Engineer: Let's start with the two chains. What are we looking at?

Analyst: The target is an RNA-binding S4 domain-containing protein from Bacteria, possibly one domain of a longer chain. The binder is a 71-residue minibinder.

Target sequence: MIEAVYDVTIRDESIRLGQFLKLANLIESGAEAKEVIADGLVSVNDEVETRRGRQLAIGDVVSVGGMSVRVVSGTDDLPAP
Starting binder sequence: GPPRERFTIEGIEVTLLRRDGRRLYIEVRPRSRAEQQRFMRALFSRARSGEIRIHRLDPPNIPMRLEVELQ

Predicted structure:
């Protein structure tokens, strides 16, 4: 069961799946990203994705290894109190 | 001002940038990709156990800055 969802900010309006896994610290390397994606271990919006070049948009949820992470728009702002 | 509070998780130095009650904004400067991954796995473990909630990672990765909430 996926137990947590948290946000990871991106700089642009989209990001490729393989780049996002590395950015979110869900994998160690691009080679690992390629392997886990091709092996069907990654889902986007609850649907298995096997292409590491899949474009993710703001609001997409990526799941791997029992963790879920949402793609959000980044800012330079600190969190409000 | 005085030095910011610093502490260590899994051998990795963490700097507290801001505290608002149980909500912490922290910064880490891992020396390698492997160290970065070890820190994140330790943080994920604490989130799964309910010790913290991770709110966001902000902005990408060097330095790593995170907003977490102690439970």

Engineer: Where does the binder sit?

Analyst: On three neighboring patches of the target: the strand Tyr6 to Thr9, the helix end and loop from Lys22 to Glu28, and the C-terminal tail up to Pro81. The binder's strand 4 pairs with the target strand, where His55 and Leu57 make backbone H-bonds to Asp7 and Thr9. Its helix 1 covers the loop: Arg33 H-bonds to Asn25 and to the backbone of Lys22 and Ile27, Arg41 forms a salt bridge with Glu28, and Phe44 packs against Tyr6, Leu26 and Met67. Near the tail, Arg18 packs against Pro81.

Engineer: And how far can we trust the comparisons?

Analyst: Structures and binding changes alike are computed, the latter from a structure prediction model's own rating of each variant's interface. Nothing is measured, so whether any of these designs binds is unknown.

Engineer: The first step is E67Y, on strand 5. Glu67 has no lasting contact with the target. Tell me whether the variant is predicted to gain or lose affinity.

Analyst: It gains affinity, by the prediction. Tyr67 now packs on the target's Pro79, and the binder's Arg56 picks up packing on Thr9. An aromatic ring probably suits a proline-rich tail better than a charged side chain does. E67Y goes into the reference.

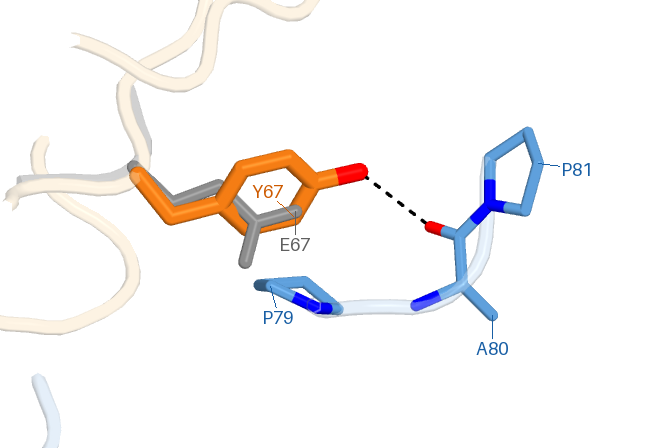
E67Y in close-up, with the old side chain gray, the new one orange, and the target's Pro79, Ala80 and Pro81 blue. Throughout, dashed lines are the polar contacts of just the one model drawn; the description keeps to bonds found in a majority of the models.

Engineer: Next is D58F, at the end of strand 4. Asp58 makes an H-bond to the target's Thr9. Is the predicted effect on affinity positive, negative, or null?

Analyst: Negative. Phe58 only grazes Thr9 and Asp77, although Arg56 gains a salt bridge with Asp7. The likely cost is a polar contact given up for a ring that finds little to pack on. The reference keeps Asp58.

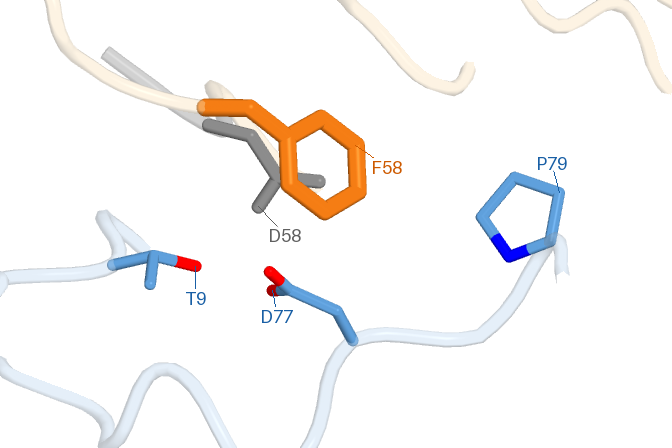
D58F in close-up, with the target's Thr9, Asp77 and Pro79.

Engineer: Then D20E, on strand 2, where Asp20 packs on the target's Pro81. Is it a predicted upgrade over the reference?

Analyst: No, it's a predicted sideways move. Glu20 packs on Pro81 too. The charge is the same and the side chain only slightly longer, which plausibly explains the small effect. Asp20 stays.

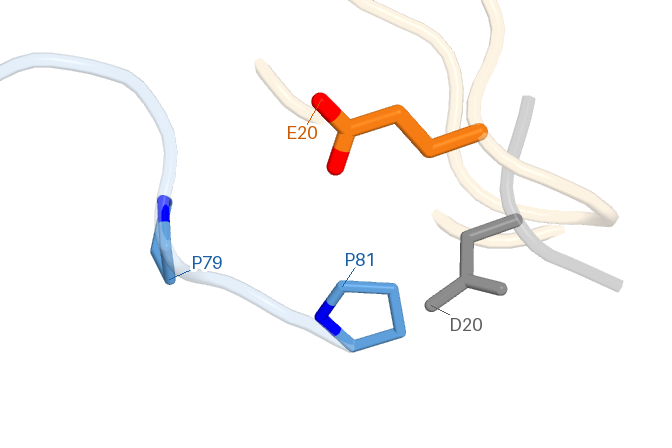
D20E in close-up, with the target's Pro79 and Pro81.

Engineer: Back to position 58, this time with D58R. The starting point is again Asp58 and its H-bond to Thr9. How would predicted binding shift?

Analyst: It would probably weaken, and by a lot. The model doesn't settle on a placement for this variant, so there are no new contacts to read. One possible factor is charge: Arg58 reverses the sign at a spot near the target's own Arg11. The mutation is dropped.

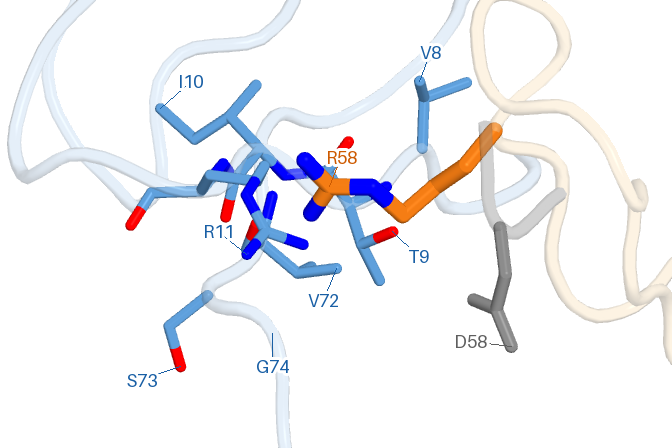
D58R laid onto the earlier design's pose, with the target's Val8, Thr9, Ile10, Arg11, Val72, Ser73 and Gly74.

Engineer: Now Y67I, which replaces the tyrosine that packs on Pro79. Does the variant gain or lose predicted affinity?

Analyst: It loses affinity in the prediction, and the drop is large. The pose is too uncertain to give contacts for Ile67. Isoleucine is greasy but has no ring, so the aromatic character of Tyr67 may be what matters here. Tyr67 stays.

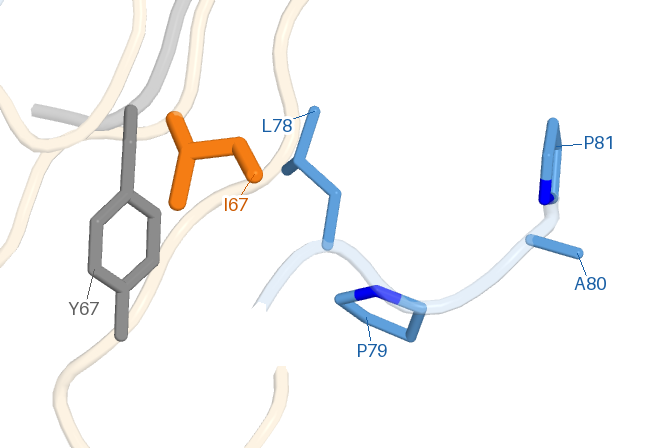
Y67I in close-up, with the target's Leu78, Pro79, Ala80 and Pro81.

Engineer: R23K is on strand 3. Arg23 sits at the edge, with only slight contact to the target's Ala80 and Pro81. Is the predicted effect positive, negative, or null?

Analyst: Null. Lys23 keeps a faint touch on Pro81 and the same positive charge. A side chain that does so little at the interface probably has little to lose. The reference is unchanged.

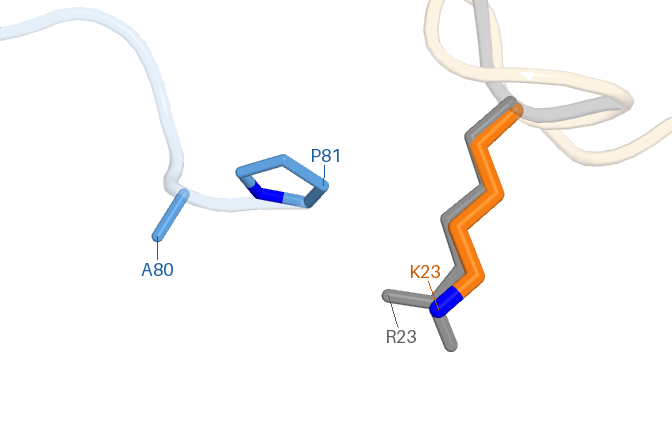
R23K in close-up, with the target's Ala80 and Pro81.

Engineer: M40I is in the middle of helix 1, where Met40 packs on the target's Asn25. Is that a predicted upgrade?

Analyst: No, it's a steep predicted downgrade. The variant has no reliable pose, so its contacts can't be compared. Isoleucine is shorter and branched, and may not fill the space that the long, flexible methionine does. Met40 stays.

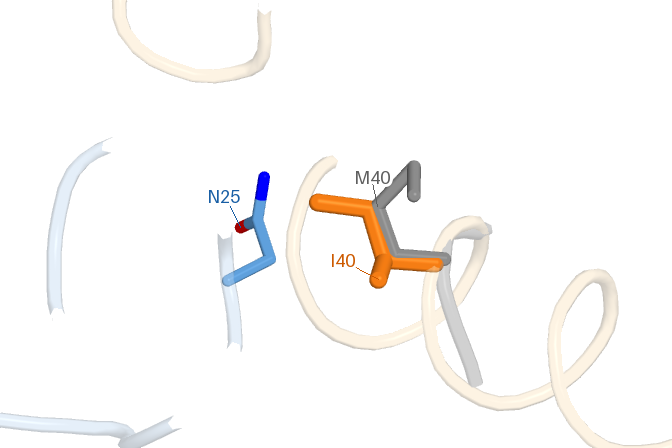
M40I laid onto the earlier design's pose, with the target's Asn25.

Engineer: R56W is on strand 4. Arg56 packs on three target residues: Asp7, Thr9 and Pro79. How would predicted binding shift if tryptophan took its place?

Analyst: It would likely weaken severely. Once more the model gives no dependable placement. Tryptophan has the bulk but not the positive charge, and Asp7 and Asp77 are both close by, so losing that charge is a plausible cause. Arg56 stays.

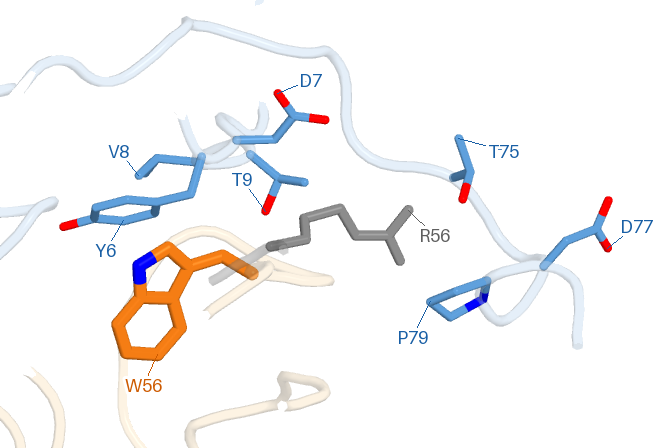
R56W laid onto the earlier design's pose, with the target's Tyr6, Asp7, Val8, Thr9, Thr75, Asp77 and Pro79.

Engineer: R18Y, on strand 2. In the current reference, Arg18 packs on the target's Leu78. Does the variant gain or lose predicted affinity?

Analyst: Neither; predicted affinity is unchanged. Tyr18 lightly touches Pro79, and over on helix 1, Arg33 loses its H-bond to the backbone of Lys22. This position seems to tolerate either side chain, perhaps because its hold on the tail is loose. Arg18 stays.

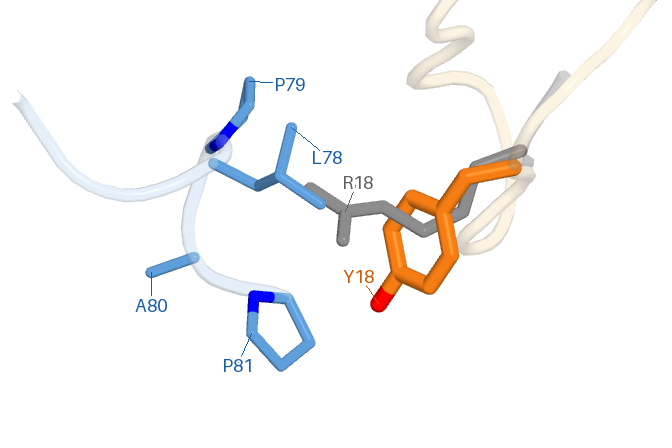
R18Y in close-up, with the target's Leu78, Pro79, Ala80 and Pro81.

Engineer: Q37Y, on helix 1. Gln37 H-bonds to the backbone of the target's Ile27 and packs on Glu28. Positive, negative, or null, by prediction?

Analyst: Positive. Tyr37 packs on Asn25, Ile27 and Glu28. Phe44 also gains packing on Asn25, and Leu57's backbone adds an H-bond to Thr9. The broader ring probably covers enough of the loop to outweigh the lost H-bond. The reference now carries E67Y and Q37Y.

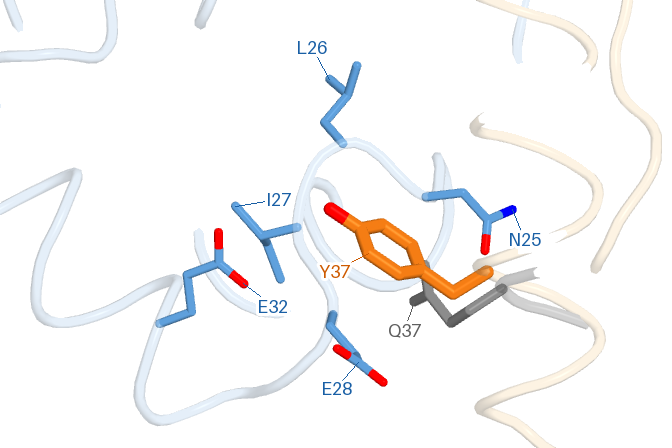
Q37Y in close-up, with the target's Asn25, Leu26, Ile27, Glu28 and Glu32.

Engineer: Y25W, on strand 3, where Tyr25 packs on the target's Leu78. Is it a predicted upgrade over this new reference?

Analyst: No, it's a sideways move in the prediction. Trp25 packs on Pro79 instead, and Arg56 gains packing on Leu78, while Leu57 loses that added H-bond to Thr9. One large aromatic replaces another, so a small net effect is reasonable. Tyr25 stays for now.

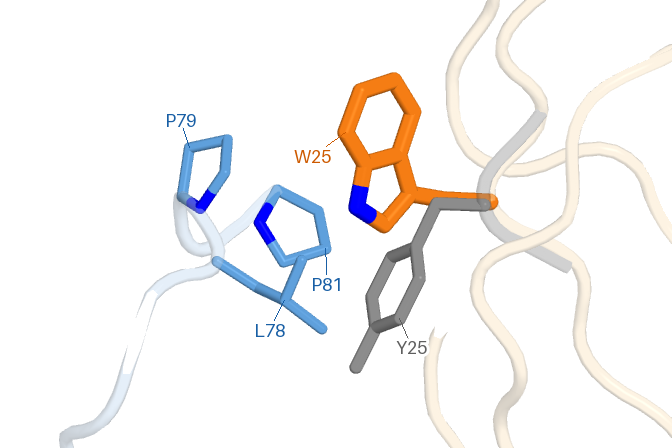
Y25W in close-up, with the target's Leu78, Pro79 and Pro81.

Engineer: This step combines four mutations: R33Q, R48K, I54L and L57I. Arg33 H-bonds to Asn25 and to the backbone of Lys22, Ile27 and Glu28. Arg48 hardly reaches Gly65 and Met67. Ile54 packs on Tyr6. Leu57 packs on Val8 and Ala24 and pairs with Asp7 and Thr9. How would predicted binding shift?

Analyst: It would probably weaken. Gln33 keeps only the H-bond to the backbone of Glu28, and Lys48 has no lasting contact. Leu54 still packs on Tyr6. Ile57 keeps its strand pairing but trades Ala24 for Tyr6. The thinning around Arg33 is the most visible loss, though nothing here isolates it as the cause. All four are dropped.

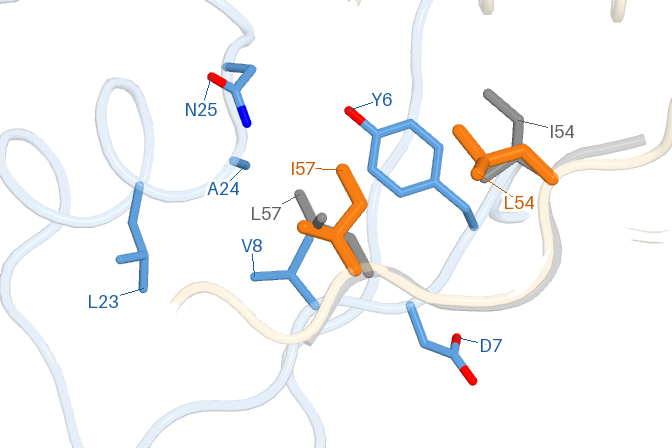
L57I and I54L in close-up, with the target's Tyr6, Asp7, Val8, Leu23, Ala24 and Asn25.

Engineer: Another group of four: Y25W, D58F, P60A and N61D. Tyr25 packs on Leu78, Asp58 H-bonds to Thr9, Pro60 packs on Arg11, and Asn61 has no steady contact. Does the variant gain or lose predicted affinity?

Analyst: It gains affinity, by the prediction. Trp25 packs on Leu78, and Phe58 now packs properly on Thr9. Ala60 still packs on Arg11 and adds a backbone H-bond to it, while Asp61 comes within slight reach of the same arginine. Arg56 gains packing on Val72. Earlier, Y25W alone was neutral and D58F alone was negative, so the gain may depend on the combination, and no single mutation can claim it. All four join the reference.

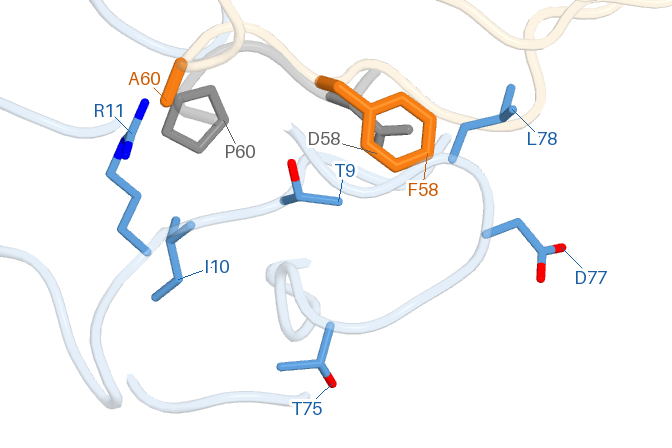
P60A and D58F in close-up, with the target's Thr9, Arg11, Ile10, Thr75, Asp77 and Leu78.

Engineer: Position 67 again, with Y67E. In this reference's pose, Tyr67 has no steady contact with the target. Positive, negative, or null?

Analyst: Negative, by prediction. Glu67 has no steady contact either, so the cause isn't visible at the position itself. Elsewhere the contacts reshuffle: Gln36 loses its H-bond to Asn25 and Arg56 its packing on Val72, while Arg56 gains an H-bond to the backbone of Ser73. Tyr67 stays.

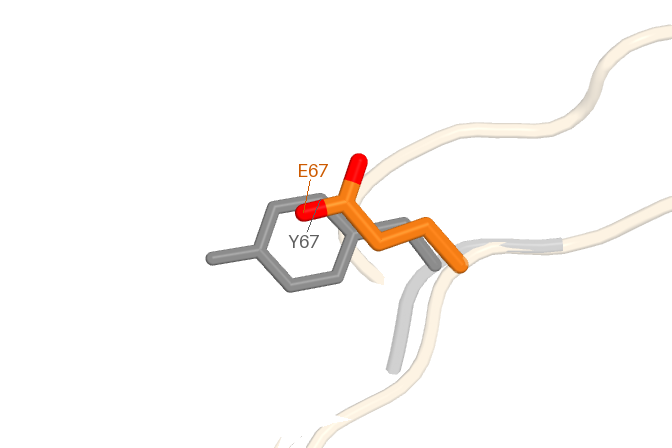
Y67E in close-up, with no target residue near enough to be drawn.

Engineer: Four together again: P3V, T15V, Y37E and F44E. Pro3 and Thr15 have no steady contact. Tyr37 packs on Asn25, Ile27 and Glu28, and Phe44 on Tyr6, Asn25 and Met67. Is the set a predicted upgrade?

Analyst: No, it's a drastic predicted downgrade. The model finds no trustworthy pose, so new contacts can't be listed. Two aromatic side chains at the interface become acids, one of them beside the target's Glu28, and that is the likeliest source of trouble. The step doesn't separate the four, and none is kept.

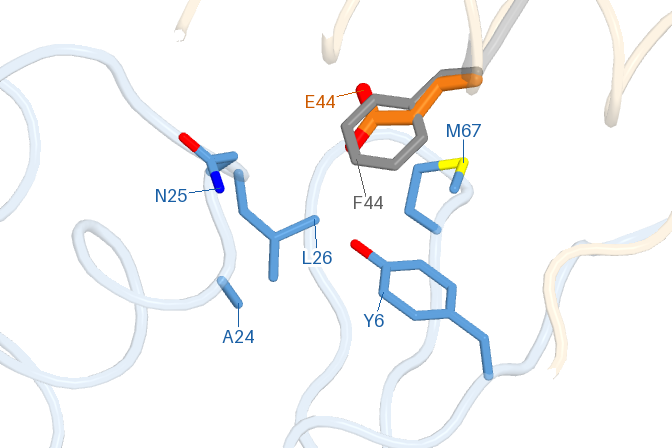
F44E laid onto the earlier design's pose, with the target's Tyr6, Ala24, Asn25, Leu26 and Met67.

Engineer: P59V, in the loop after strand 4. Pro59 packs on the target's Val8 and Leu23. How would predicted binding shift?

Analyst: It would likely weaken. Val59 holds on to Leu23 but loses Val8. Further off, His55 loses its backbone pairing with Asp7, and Leu57 its packing on Tyr6. Proline is the more rigid residue, and may help hold the neighboring strand in place. Pro59 stays.

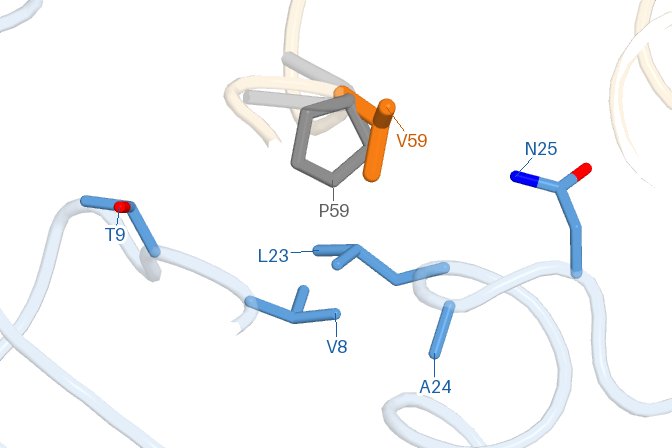
P59V in close-up, with the target's Val8, Thr9, Leu23, Ala24 and Asn25.

Engineer: L43M, on helix 1. Leu43 makes no steady contact with the target. Does the variant gain or lose predicted affinity?

Analyst: It gains affinity in the prediction. Met43 makes no steady contact either, so the contacts don't explain the gain. L43M joins the reference.

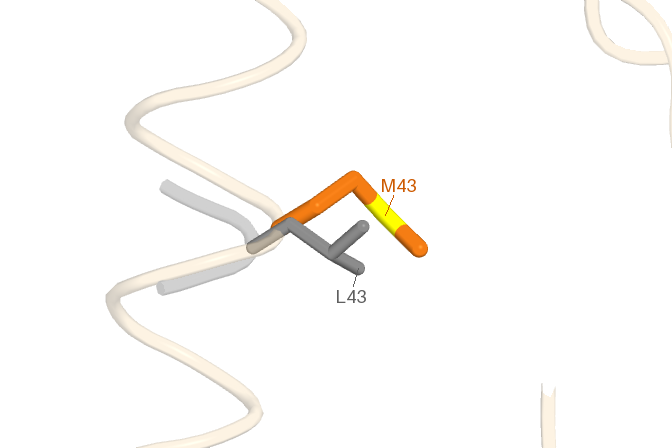
L43M in close-up, with no target residue near enough to be drawn.

Engineer: And Y67R. In the current reference, Tyr67 packs on the target's Leu78 and Pro79. Positive, negative, or null?

Analyst: Negative, by prediction. Arg67 forms a salt bridge with Asp77, but the packing on Leu78 and Pro79 is gone, and Leu17 and Arg18 both lose their packing on Pro81. The new charge pair probably doesn't make up for the lost tail packing. Tyr67 stays.

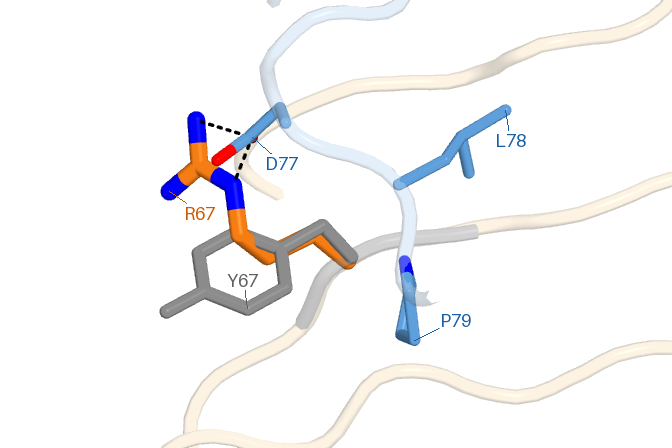
Y67R in close-up, with the target's Asp77, Leu78 and Pro79.

Engineer: So which design is the best overall?

Analyst: The reference after L43M. It carries E67Y, Q37Y, Y25W, D58F, P60A, N61D and L43M, and is predicted to be far better than the start. In its modelled pose, Arg56 forms a salt bridge with Asp77, and Asp61 forms one with Arg11.

Best design sequence: GPPRERFTIEGIEVTLLRRDGRRLWIEVRPRSRAEQYRFMRAMFSRARSGEIRIHRLFPADIPMRLYVELQ

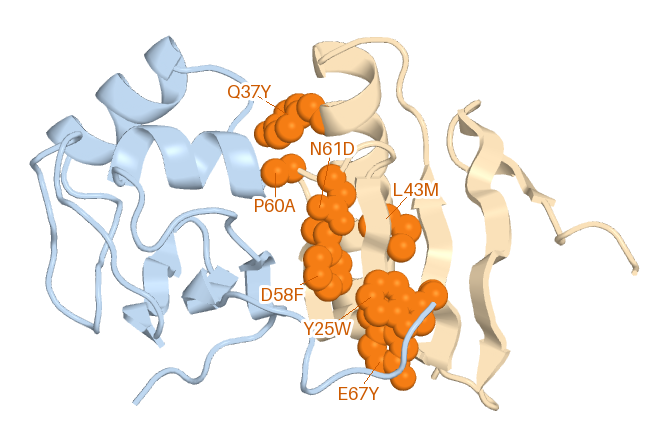
The whole final complex, with the target pale blue, the binder pale orange, and the side chains that differ from the start shown as orange spheres.

Engineer: What does this target want from a binder?

Analyst: The predictions favor three things. Against the tail, they favor an aromatic at 67: tyrosine is preferred to glutamate, isoleucine and arginine. Position 25 accepts tyrosine or tryptophan, and 18, 20 and 23 tolerate the swaps tried.

Against the Asn25 to Glu28 loop, they favor tyrosine over glutamine at 37 and methionine over isoleucine at 40. Keeping Arg33 and Phe44 looks sensible from their contacts, but both were changed only in groups.

Along the target strand, they favor the backbone pairing of His55 and Leu57, arginine rather than tryptophan at 56, and proline rather than valine at 59. Position 58 depends on context: phenylalanine is unfavorable alone but part of a favorable group with Trp25, Ala60 and Asp61, while arginine is strongly unfavorable. An acid at 61 can pair with Arg11, though its own share of the gain is unknown.

What to avoid, on these predictions, is giving up aromatic packing on the tail for charge, removing the positive charge at 56, or putting one at 58. Acids at 37 and 44 also look risky, with the caveat that they were only tried together.